# Shaping a minibinder against an AbiEi antitoxin

The target is a bacterial transcriptional regulator, the AbiEi antitoxin of a type IV toxin–antitoxin system. The sequence used here may cover just one domain of the protein.

Target sequence: MGKHIQSIDVMVIARIKAGRNGVVFAATDFLDLGSRDAIDQALSRNSRLGVIRKVARGLYDVPRKDPVLGVLSPKLAAVAQALAQRDAVRLQPSGALAANLLGLSNQVPMRMVFLTDGRARRVQIGKNQIVFRRASSRQMATAGRISGDVIQALRWIGRHHIDDEMVARLRRRLKPDQRNQLLKDLRFAPAWVADIMRRVARKEDS

The binder is a largely helical protein of 82 residues.

Starting design: MKVKEARKEFKKKQESKEGSIDLEELKYILREALRFYFRKQGIYYSKEELKETLSPIDSFEILEIVQNYIEKYLILEEILEE

Here is the predicted structure of the unmutated complex.
């Protein structure tokens, strides 16, 4: 073996540069490269050098740049997912957030709210706040599936504000496998929500 | 609604950290801030060009950018007073 050993900094940065833009990462993503302490020091050094950006305690990204907008903020959803992964918990976008993500509402919540099976807490990222609210096993039953987003969105919009155009919009937004998933998850929704999910997933008569 | 009035309402919501804001209102605030910022540098963007710039940017990124421009660059307030 005639090859020299690369430094931890070099190996960590090489992996970061090989990854996709907008990813939020932590020391635990690099444990195959060295000790936790060595990786923590490598991330800290490269953050001080401006190679990566610290977005929260123990979390980093590579700042994305836009020629008009300048340096973009961290993707809040990616920060939330990195926190959930670190803490081994699941997330479900809460009502207003779910409706916005599905394109059913043009309202932007001032806080990004997730239901979780972990502890409740609030995390400040720049001027934005991520809120984790503890939820029951029933509320989390569809977490990670499209059905969870749909149920949360429809409950927030409310029975009396859902018309045929909204059902059609949601149907067009979802892929066929996602529409099939709604049918598999009907039992986790209130009856009136399940009726709407059925309409969204309805096959056209031939 | 004038940009100054829209920005004032936005700051109230930002301070309370409650409720929601219309995405098109956020985009309006941001487009006007960007037009002013670049005009001072001799760069002139049309409203259409800025609409295309913002089209692929997600709602929460627009929210964060608006917050930064209102808080970080006080010069926007001076322009809006005309």
């Amino acid at each position: 073996m005639g090859k020299h050993i690369q430094s931890i900094d070099v190996m960590v940065i090489a992996r970061i540069k090989a990854g996709r833009n907008g990813v939020v990462f932590a020391a635990t993503d690099f444990l195959d490269l060295g000790s936790r302490d060595a990786i923590d020091q490598a991330l800290s050094r490269n953050s001080r050098l401006g190679v990566i950006r610290k977005v929260a305690r123990g979390l980093y990204d590579v700042p994305r740049k836009d020629p008009v907008l300048g340096v973009l903020s961290p993707k809040l959803a990616a920060v939330a997912q990195a926190l959930a992964q670190r803490d081994a918990v699941r997330l479900q976008p809460s009502g207003a957030l779910a409706a916005n993500l599905l394109g059913l509402s043009n309202q932007v919540p001032m806080r990004m709210v997730f239901l979780t099976d972990g502890r409740a807490r609030r995390v400040q990222i720049g001027k934005n706040q991520i809120v984790f609210r503890r939820a029951s096993s029933r509320q989390m039953a569809t977490a990670g599936r499209i059905s969870g987003d749909v149920i949360q969105a429809l409950r927030w919009i409310g029975r009396h504000h859902i018309d045929d155009e909204m059902v059609a919009r949601l149907r067009r937004r979802l892929k066929p496998d996602q529409r099939n998933q709604l049918l598999k998850d009907l039992r986790f929704a209130p009856a009136w929500v399940a009726d709407i999910m059925r309409r969204v997933a309805r096959k056209e008569d031939s | 609604m004038k940009v100054k009035e829209a920005r004032k309402e936005f700051k109230k919501k930002q301070e309370s950290k409650e409720g929601s804001i219309d995405l098109e209102e956020l985009k309006y605030i941001l487009r006007e801030a960007l037009r002013f910022y670049f005009r001072k540098q001799g760069i002139y963007y049309s409203k259409e060009e800025l609409k295309e710039t913002l089209s692929p940017i997600d709602s929460f990124e627009i929210l964060e950018i608006v917050q930064n421009y209102i808080e970080k660059y006080l010069i926007l307030e001076e322009i809006l007073e005309e």

The site on the target includes a loop running from Arg64 to Lys75, an extended segment from Asn106 to Met112, and a patch around Lys127 and Asn128. In the starting design, a short binder strand pairs with the extended segment through backbone hydrogen bonds. Side chains from the binder's second and third helices cover target Val68 and Leu69, while its fourth helix reaches all three regions.

All structures and binding outcomes described here are computed predictions, with no experimental measurement behind them. Each candidate carries one or more swaps and is compared with the working design, the best sequence up to that point.

## Around the target's Arg64–Lys75 loop

The first candidate has serine in place of binder Asp58, and predicted affinity is essentially unchanged. Neither side chain holds a lasting contact with the target from this position, in the loop before the fourth helix. The negative charge seems dispensable, but the swap is not kept.

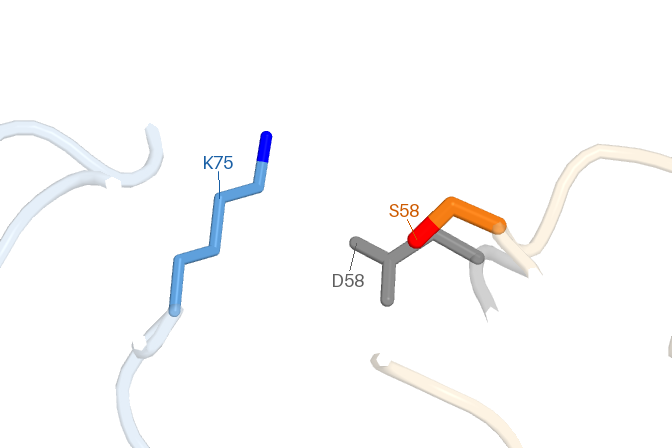
Serine in place of binder Asp58 near target Lys75, with the old side chain in gray, the new one in orange and the target in blue. These views use one predicted model apiece and draw its polar contacts as dashes; the text follows the consensus of the predictions, so the two can differ.

Isoleucine in place of binder Glu18, together with arginine in place of Leu34, comes out far behind in the prediction. Loop position 18 only grazes target Met110 with either residue. In the second helix, Leu34 rests against target Leu69, whereas arginine forms a salt bridge with target Asp66.

Binder Tyr37 gains contact with target Val68, but binder Thr53 and Leu54 lose their hold on the Val68–Leu69 patch. An exposed ion pair may be poor compensation for a disturbed hydrophobic cluster, although the effects of the two swaps cannot be separated.

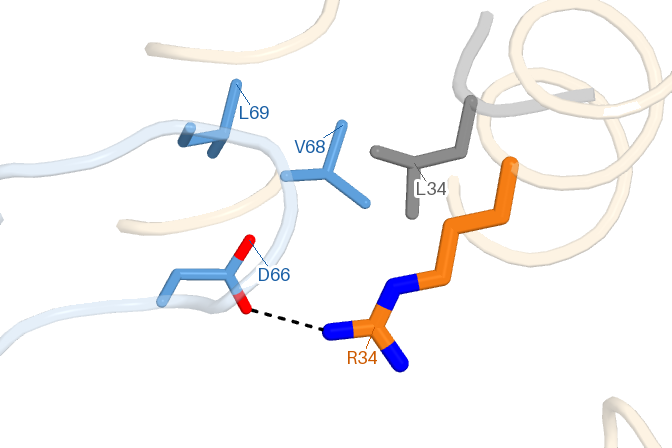
Arginine in place of binder Leu34, with target Asp66, Val68 and Leu69.

With phenylalanine in place of binder Leu26 and lysine in place of Glu61, predicted affinity decreases sharply. In the working design, Leu26 of the second helix touches target Val108, and Glu61 of the fourth forms a salt bridge with target Arg64. The candidate cannot be placed reliably on the target, so its contacts are unknown. Repulsion between the new lysine and that arginine is a plausible cause, though the phenylalanine may contribute.

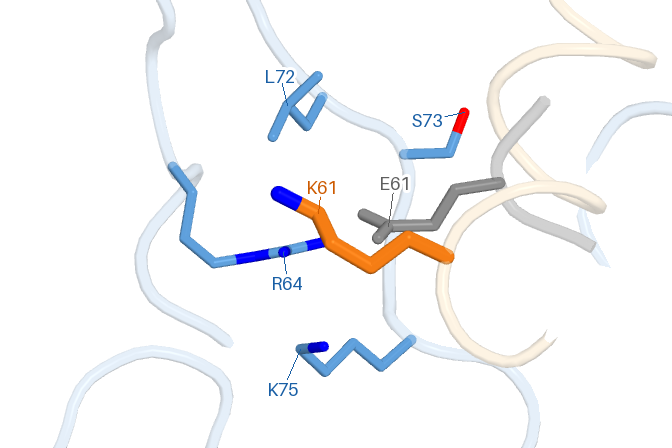
Lysine in place of binder Glu61, with the candidate overlaid on the earlier design's pose beside target Arg64, Leu72, Ser73 and Lys75.

## Beside target Asn106 and Val108

The next candidate puts aspartate in place of binder Glu24 and tyrosine in place of Leu26, and it comes out about level in the prediction. Both sit in the second helix. Aspartate makes a hydrogen bond to target Asn106, which glutamate scarcely reaches, and binder Asp22 gains one to target Gln107. Tyrosine gives up the leucine's contact with target Val108, and binder Ile21 parts from target Met110.

Polar gains may offset nonpolar losses, and neither swap is retained. The tolerance of an aromatic ring here also casts more suspicion on the previous candidate's charge reversal.

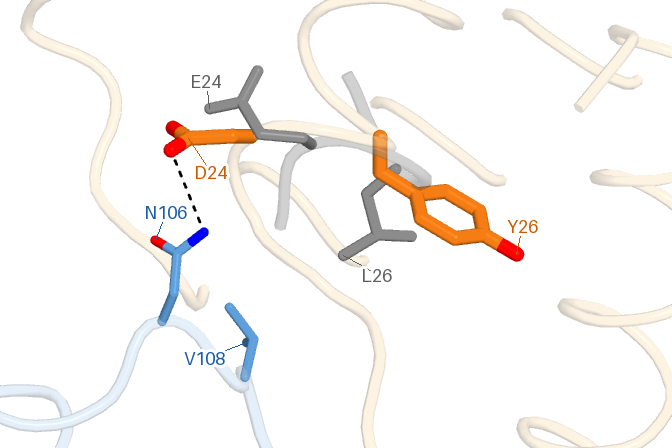
Aspartate in place of binder Glu24 and tyrosine in place of Leu26, with target Asn106 and Val108.

Tryptophan in place of binder Ser59 is computed to be strongly unfavorable. The serine, at the start of the fourth helix, lies against target Val108. Tryptophan keeps that contact and adds packing and a hydrogen bond with target Asn100, while binder Ile21 loses contact with target Met110. These changes alone do not explain so large a drop. One possibility is that the bulky indole crowds the neighboring strand pairing.

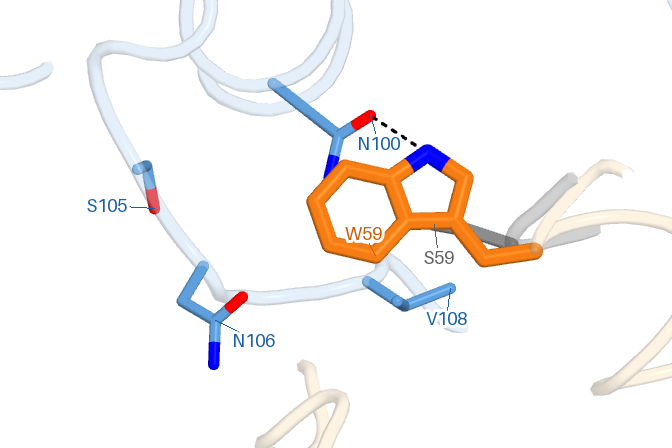
Tryptophan in place of binder Ser59, with target Asn100, Ser105, Asn106 and Val108.

## Along the binder's fourth helix

Predicted affinity decreases with aspartate in place of binder Ile65. Both residues touch target Leu72, and aspartate adds a hydrogen bond to target Ser73. Elsewhere, binder Leu30 gains contact with target Leu69 as binder Thr53 loses it, and binder Lys17 lets go of target Arg111. Shielding a carboxylate from water beside a leucine probably costs more than the hydrogen bond returns. The starting sequence remains the working design.

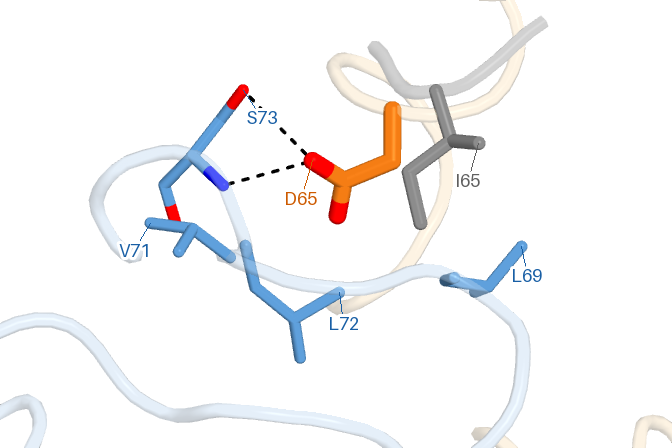
Aspartate in place of binder Ile65, with target Leu69, Val71, Leu72 and Ser73.

A candidate with threonine in place of binder Ser20 and glutamine in place of Glu64 comes out ahead in the prediction. On the binder strand, threonine preserves serine's hydrogen bond and packing with target Gln107 and also reaches target Val108 and Pro109. Its branched side chain adds a methyl group and generally suits strands. Nearby, binder Asp22 gains a hydrogen bond to target Gln107.

In the fourth helix, Glu64 lies against target Ser73 and Asn128. Glutamine keeps the latter contact, meets target Leu76 and hydrogen-bonds to the backbone of target Pro74. An amide can donate a hydrogen bond to a backbone carbonyl, which a charged carboxylate cannot. Either swap or both could account for the gain, and both enter the working design.

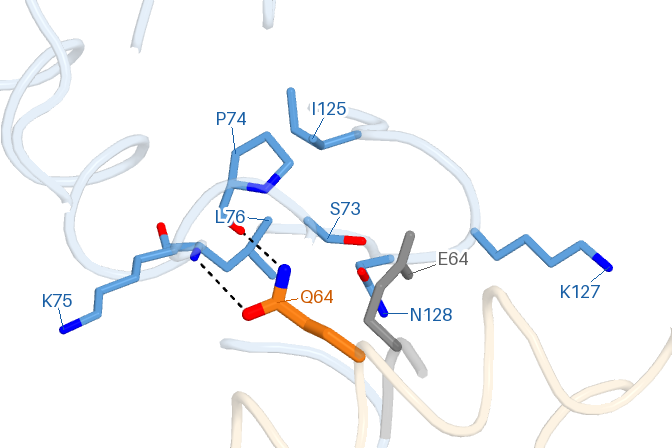
Glutamine in place of binder Glu64, with target Ser73, Pro74, Lys75, Leu76 and Asn128 among the surrounding residues.

Aspartate in place of binder Glu77 leaves predicted affinity about where it was. This position lies farther along the fourth helix, where neither residue engages the target. The swap preserves charge away from the interface and is set aside.

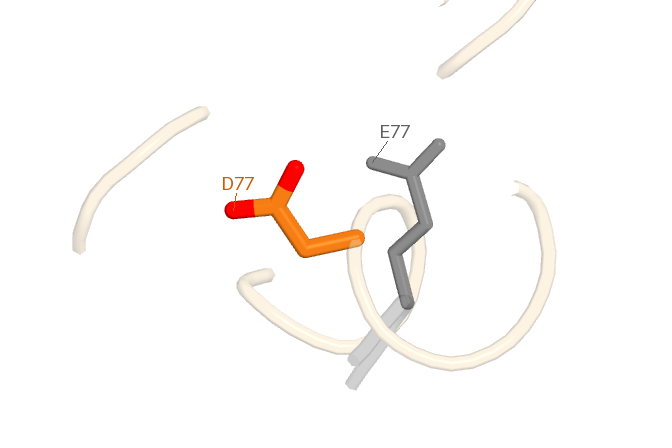
Aspartate in place of binder Glu77, with no target residue near enough to be drawn.

Aspartate in place of binder Glu71 is computed to be roughly neutral. In the working design, this glutamate only brushes target Lys127, and the shorter aspartate has no persistent partner. Binder Phe10 meanwhile picks up contact with target Met110. The marginal contact with the lysine appears to matter little, and the working design stands.

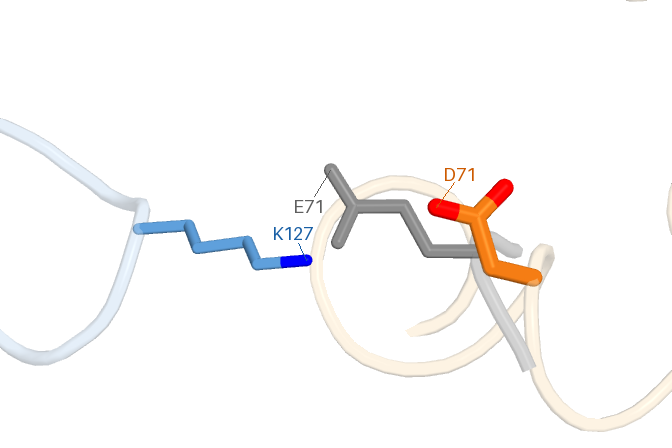
Aspartate in place of binder Glu71, with target Lys127.

With tyrosine in place of both Asn68 and Glu71 of the binder, the prediction shows little change. Position 68 loses its hydrogen bond to target Ser73, while the ring at 71 settles against target Lys127. Binder Ile65 gains packing with target Leu69, and binder Tyr69 bonds to that leucine's backbone. This stretch of helix seems able to trade one contact for another, and neither swap is adopted.

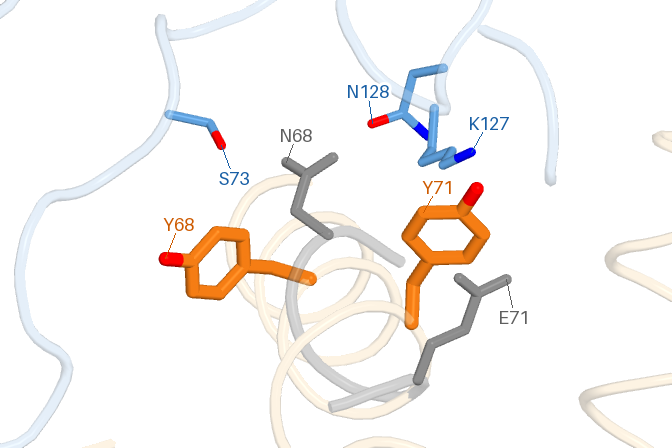
Tyrosines in place of binder Asn68 and Glu71, with target Ser73, Lys127 and Asn128.

Methionine in place of binder Ile65 comes out about even in the prediction. Its packing shifts from target Leu72 to target Leu69, while binder Phe10 and Ser59 gain contacts with target Met110 and Val108, respectively. Taken with the aspartate result, this suggests that nonpolar character matters more at position 65 than exact shape. Isoleucine stays.

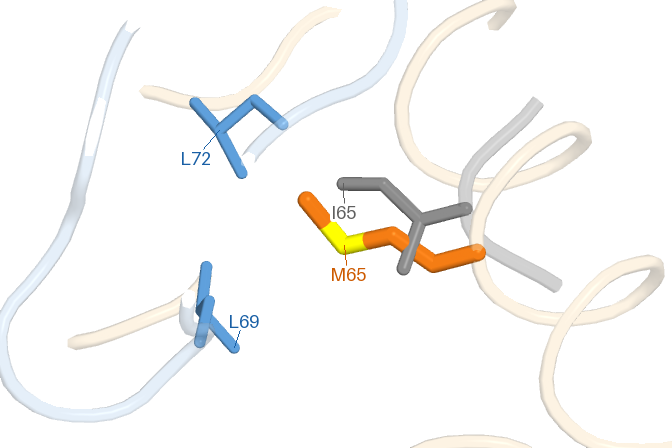
Methionine in place of binder Ile65, with target Leu69 and Leu72.

## Across target Asp66 to Leu76

Combining isoleucine in place of binder Phe38 with asparagine in place of Gln64 decreases predicted affinity. The phenylalanine, in the second helix, covers target Val68, which the smaller isoleucine hardly touches. Asparagine, a methylene shorter than glutamine, hydrogen-bonds to target Asn128 but no longer reaches target Leu76 or the Pro74 backbone.

Binder Ser59 and Ile65 gain packing with target Val108 and Leu69, respectively, without making up the difference. Lost reach at either swapped position could explain the result, and both swaps are dropped.

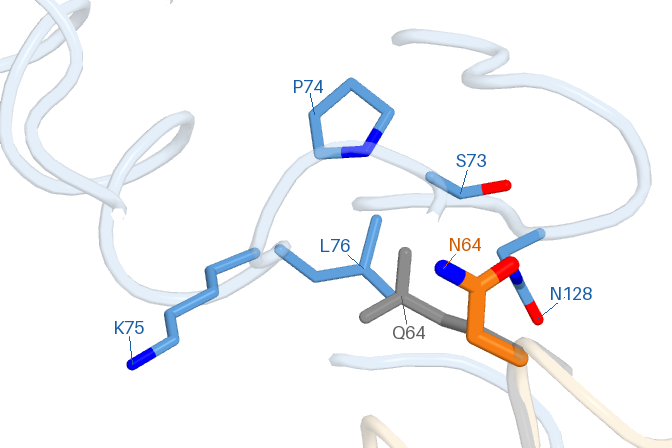
Asparagine in place of binder Gln64, with target Ser73, Pro74, Lys75, Leu76 and Asn128.

Tyrosine in place of binder Ile57 increases predicted affinity. From the loop before the fourth helix, isoleucine contacts only target Leu69. Tyrosine keeps that contact, extends across target Leu72 and Asp66, and hydrogen-bonds to the aspartate. Around it, binder Ser59 meets target Val108, binder Ile65 meets target Leu69, and binder Tyr69 bonds to that leucine's backbone.

Tyrosine probably suits this mixed surface because its ring can cover the leucines while its hydroxyl serves a polar neighbor. Unlike the earlier candidate with arginine at binder position 34, this one engages target Asp66 with the hydrophobic cluster intact. The swap joins the working design.

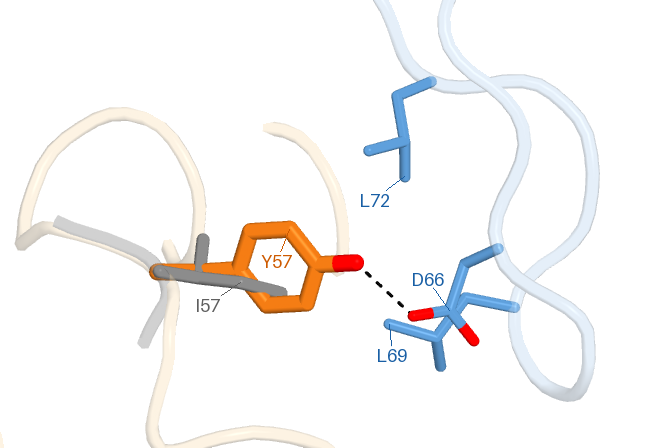
Tyrosine in place of binder Ile57, with target Asp66, Leu69 and Leu72.

## Along the target's Asn106–Met112 segment

Glutamine in place of binder Phe60, paired with aspartate in place of Asn68, makes little difference to predicted affinity. Both are in the fourth helix. Glutamine retains the ring's contacts with target Leu97, Pro109 and Met112 but loses target Arg111. Aspartate keeps the hydrogen bond to target Ser73 and adds one to target Asn128.

Among other adjustments, binder Glu61 reaches target Lys75, binder Gln67 stops packing against target Lys127, and binder Tyr69 moves from target Leu69 to the backbone of target Val71. An aromatic ring at position 60 appears unnecessary, at least in this combination, but neither swap is carried forward.

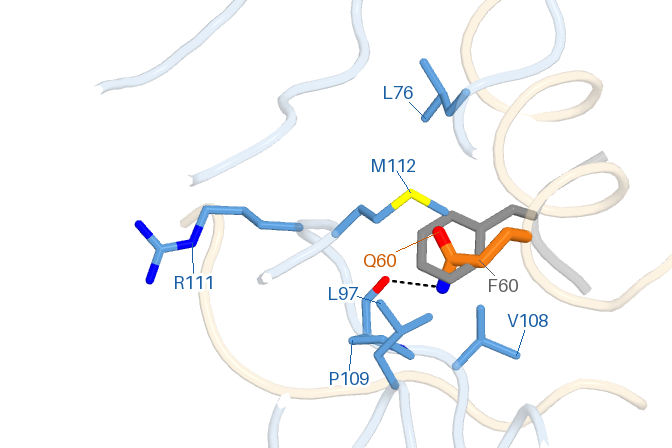
Glutamine in place of binder Phe60, with target Leu76, Leu97, Val108, Pro109, Arg111 and Met112.

A candidate with asparagine in place of binder Lys17 and lysine in place of Arg35 roughly matches the working design in the prediction. Loop residue 17 exchanges contact with target Arg111 for target Gln129, and binder Gln14 gains contacts with target Met110 and the backbone of target Lys127. Position 35, in the second helix, has no regular target partner in either form. The loop seems to have comparable alternatives, and the working design is unchanged.

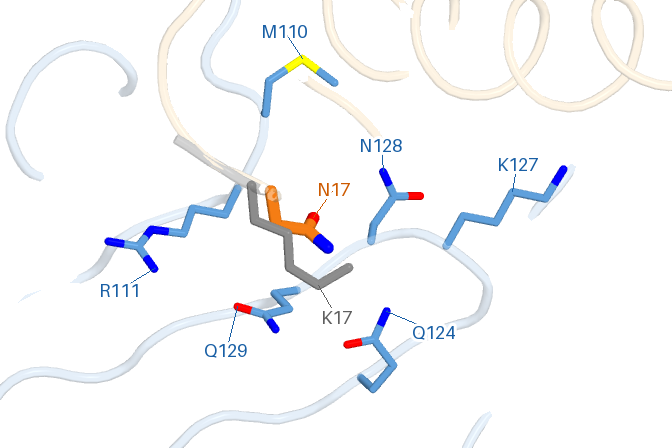
Asparagine in place of binder Lys17, with target Met110, Arg111, Gln124, Lys127, Asn128 and Gln129.

Proline in place of binder Asp22 is computed to be neither clearly favorable nor unfavorable. On the binder strand, the aspartate's hydrogen bond to target Gln107 gives way to packing against the same residue, and binder Leu23 loses its packing with target Asn106. Proline may be tolerated because the backbone bonds to the target come from the flanking binder residues, Ile21 and Leu23. The swap is not kept.

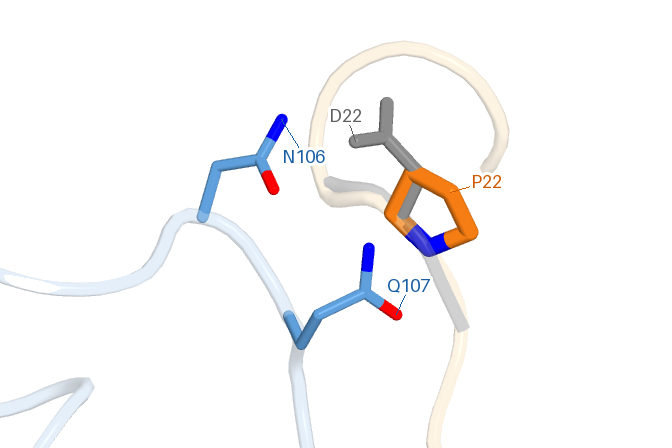
Proline in place of binder Asp22, with target Asn106 and Gln107.

## The interface as a whole

The best design overall has threonine in place of Ser20, tyrosine in place of Ile57 and glutamine in place of Glu64. Its predicted affinity is higher than that of the starting binder, and its interface is modelled with confidence.

Final design: MKVKEARKEFKKKQESKEGTIDLEELKYILREALRFYFRKQGIYYSKEELKETLSPYDSFEILQIVQNYIEKYLILEEILEE

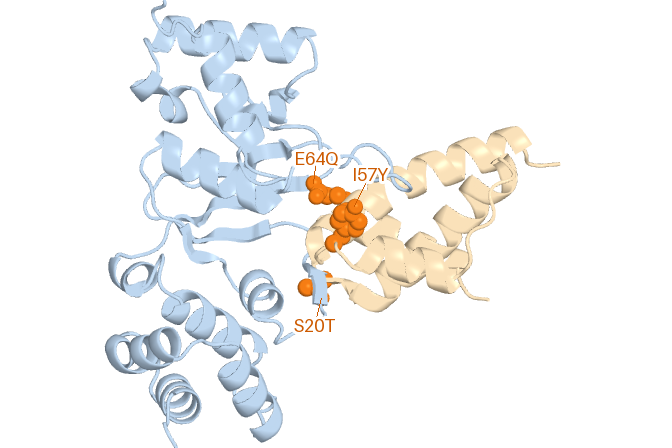
The whole final complex, with the target in pale blue, the binder in pale orange and the side chains that differ from the start as orange spheres.

The predictions favor a binder that pairs its backbone with the target's extended segment through Gly19, Ile21 and Leu23 while covering target Val68, Leu69 and Leu72 with nonpolar surface. Binder Leu34, Phe38, Leu54 and Ile65 supply much of that cover. Tyrosine at binder position 57, which combines packing with a hydrogen bond to target Asp66, is the only gain traced to a single swap. Threonine at 20 and glutamine at 64 are favored as a pair, offering a branched strand residue and an amide long enough to reach the backbone of target Pro74.

The predictions also favor keeping binder position 59 small and position 65 nonpolar, avoiding tryptophan at the first and aspartate at the second. Less directly, since the evidence comes from paired swaps, they favor an acid at binder position 61 opposite target Arg64, and argue against arginine at binder position 34 or shorter side chains at 38 and 64. Binder positions 17, 22, 24, 26, 35, 58, 60, 68, 71 and 77 each accept some change without predicted benefit. An added hydrogen bond or salt bridge is a poor guide by itself, and seems most useful on this target when the surrounding nonpolar packing is preserved.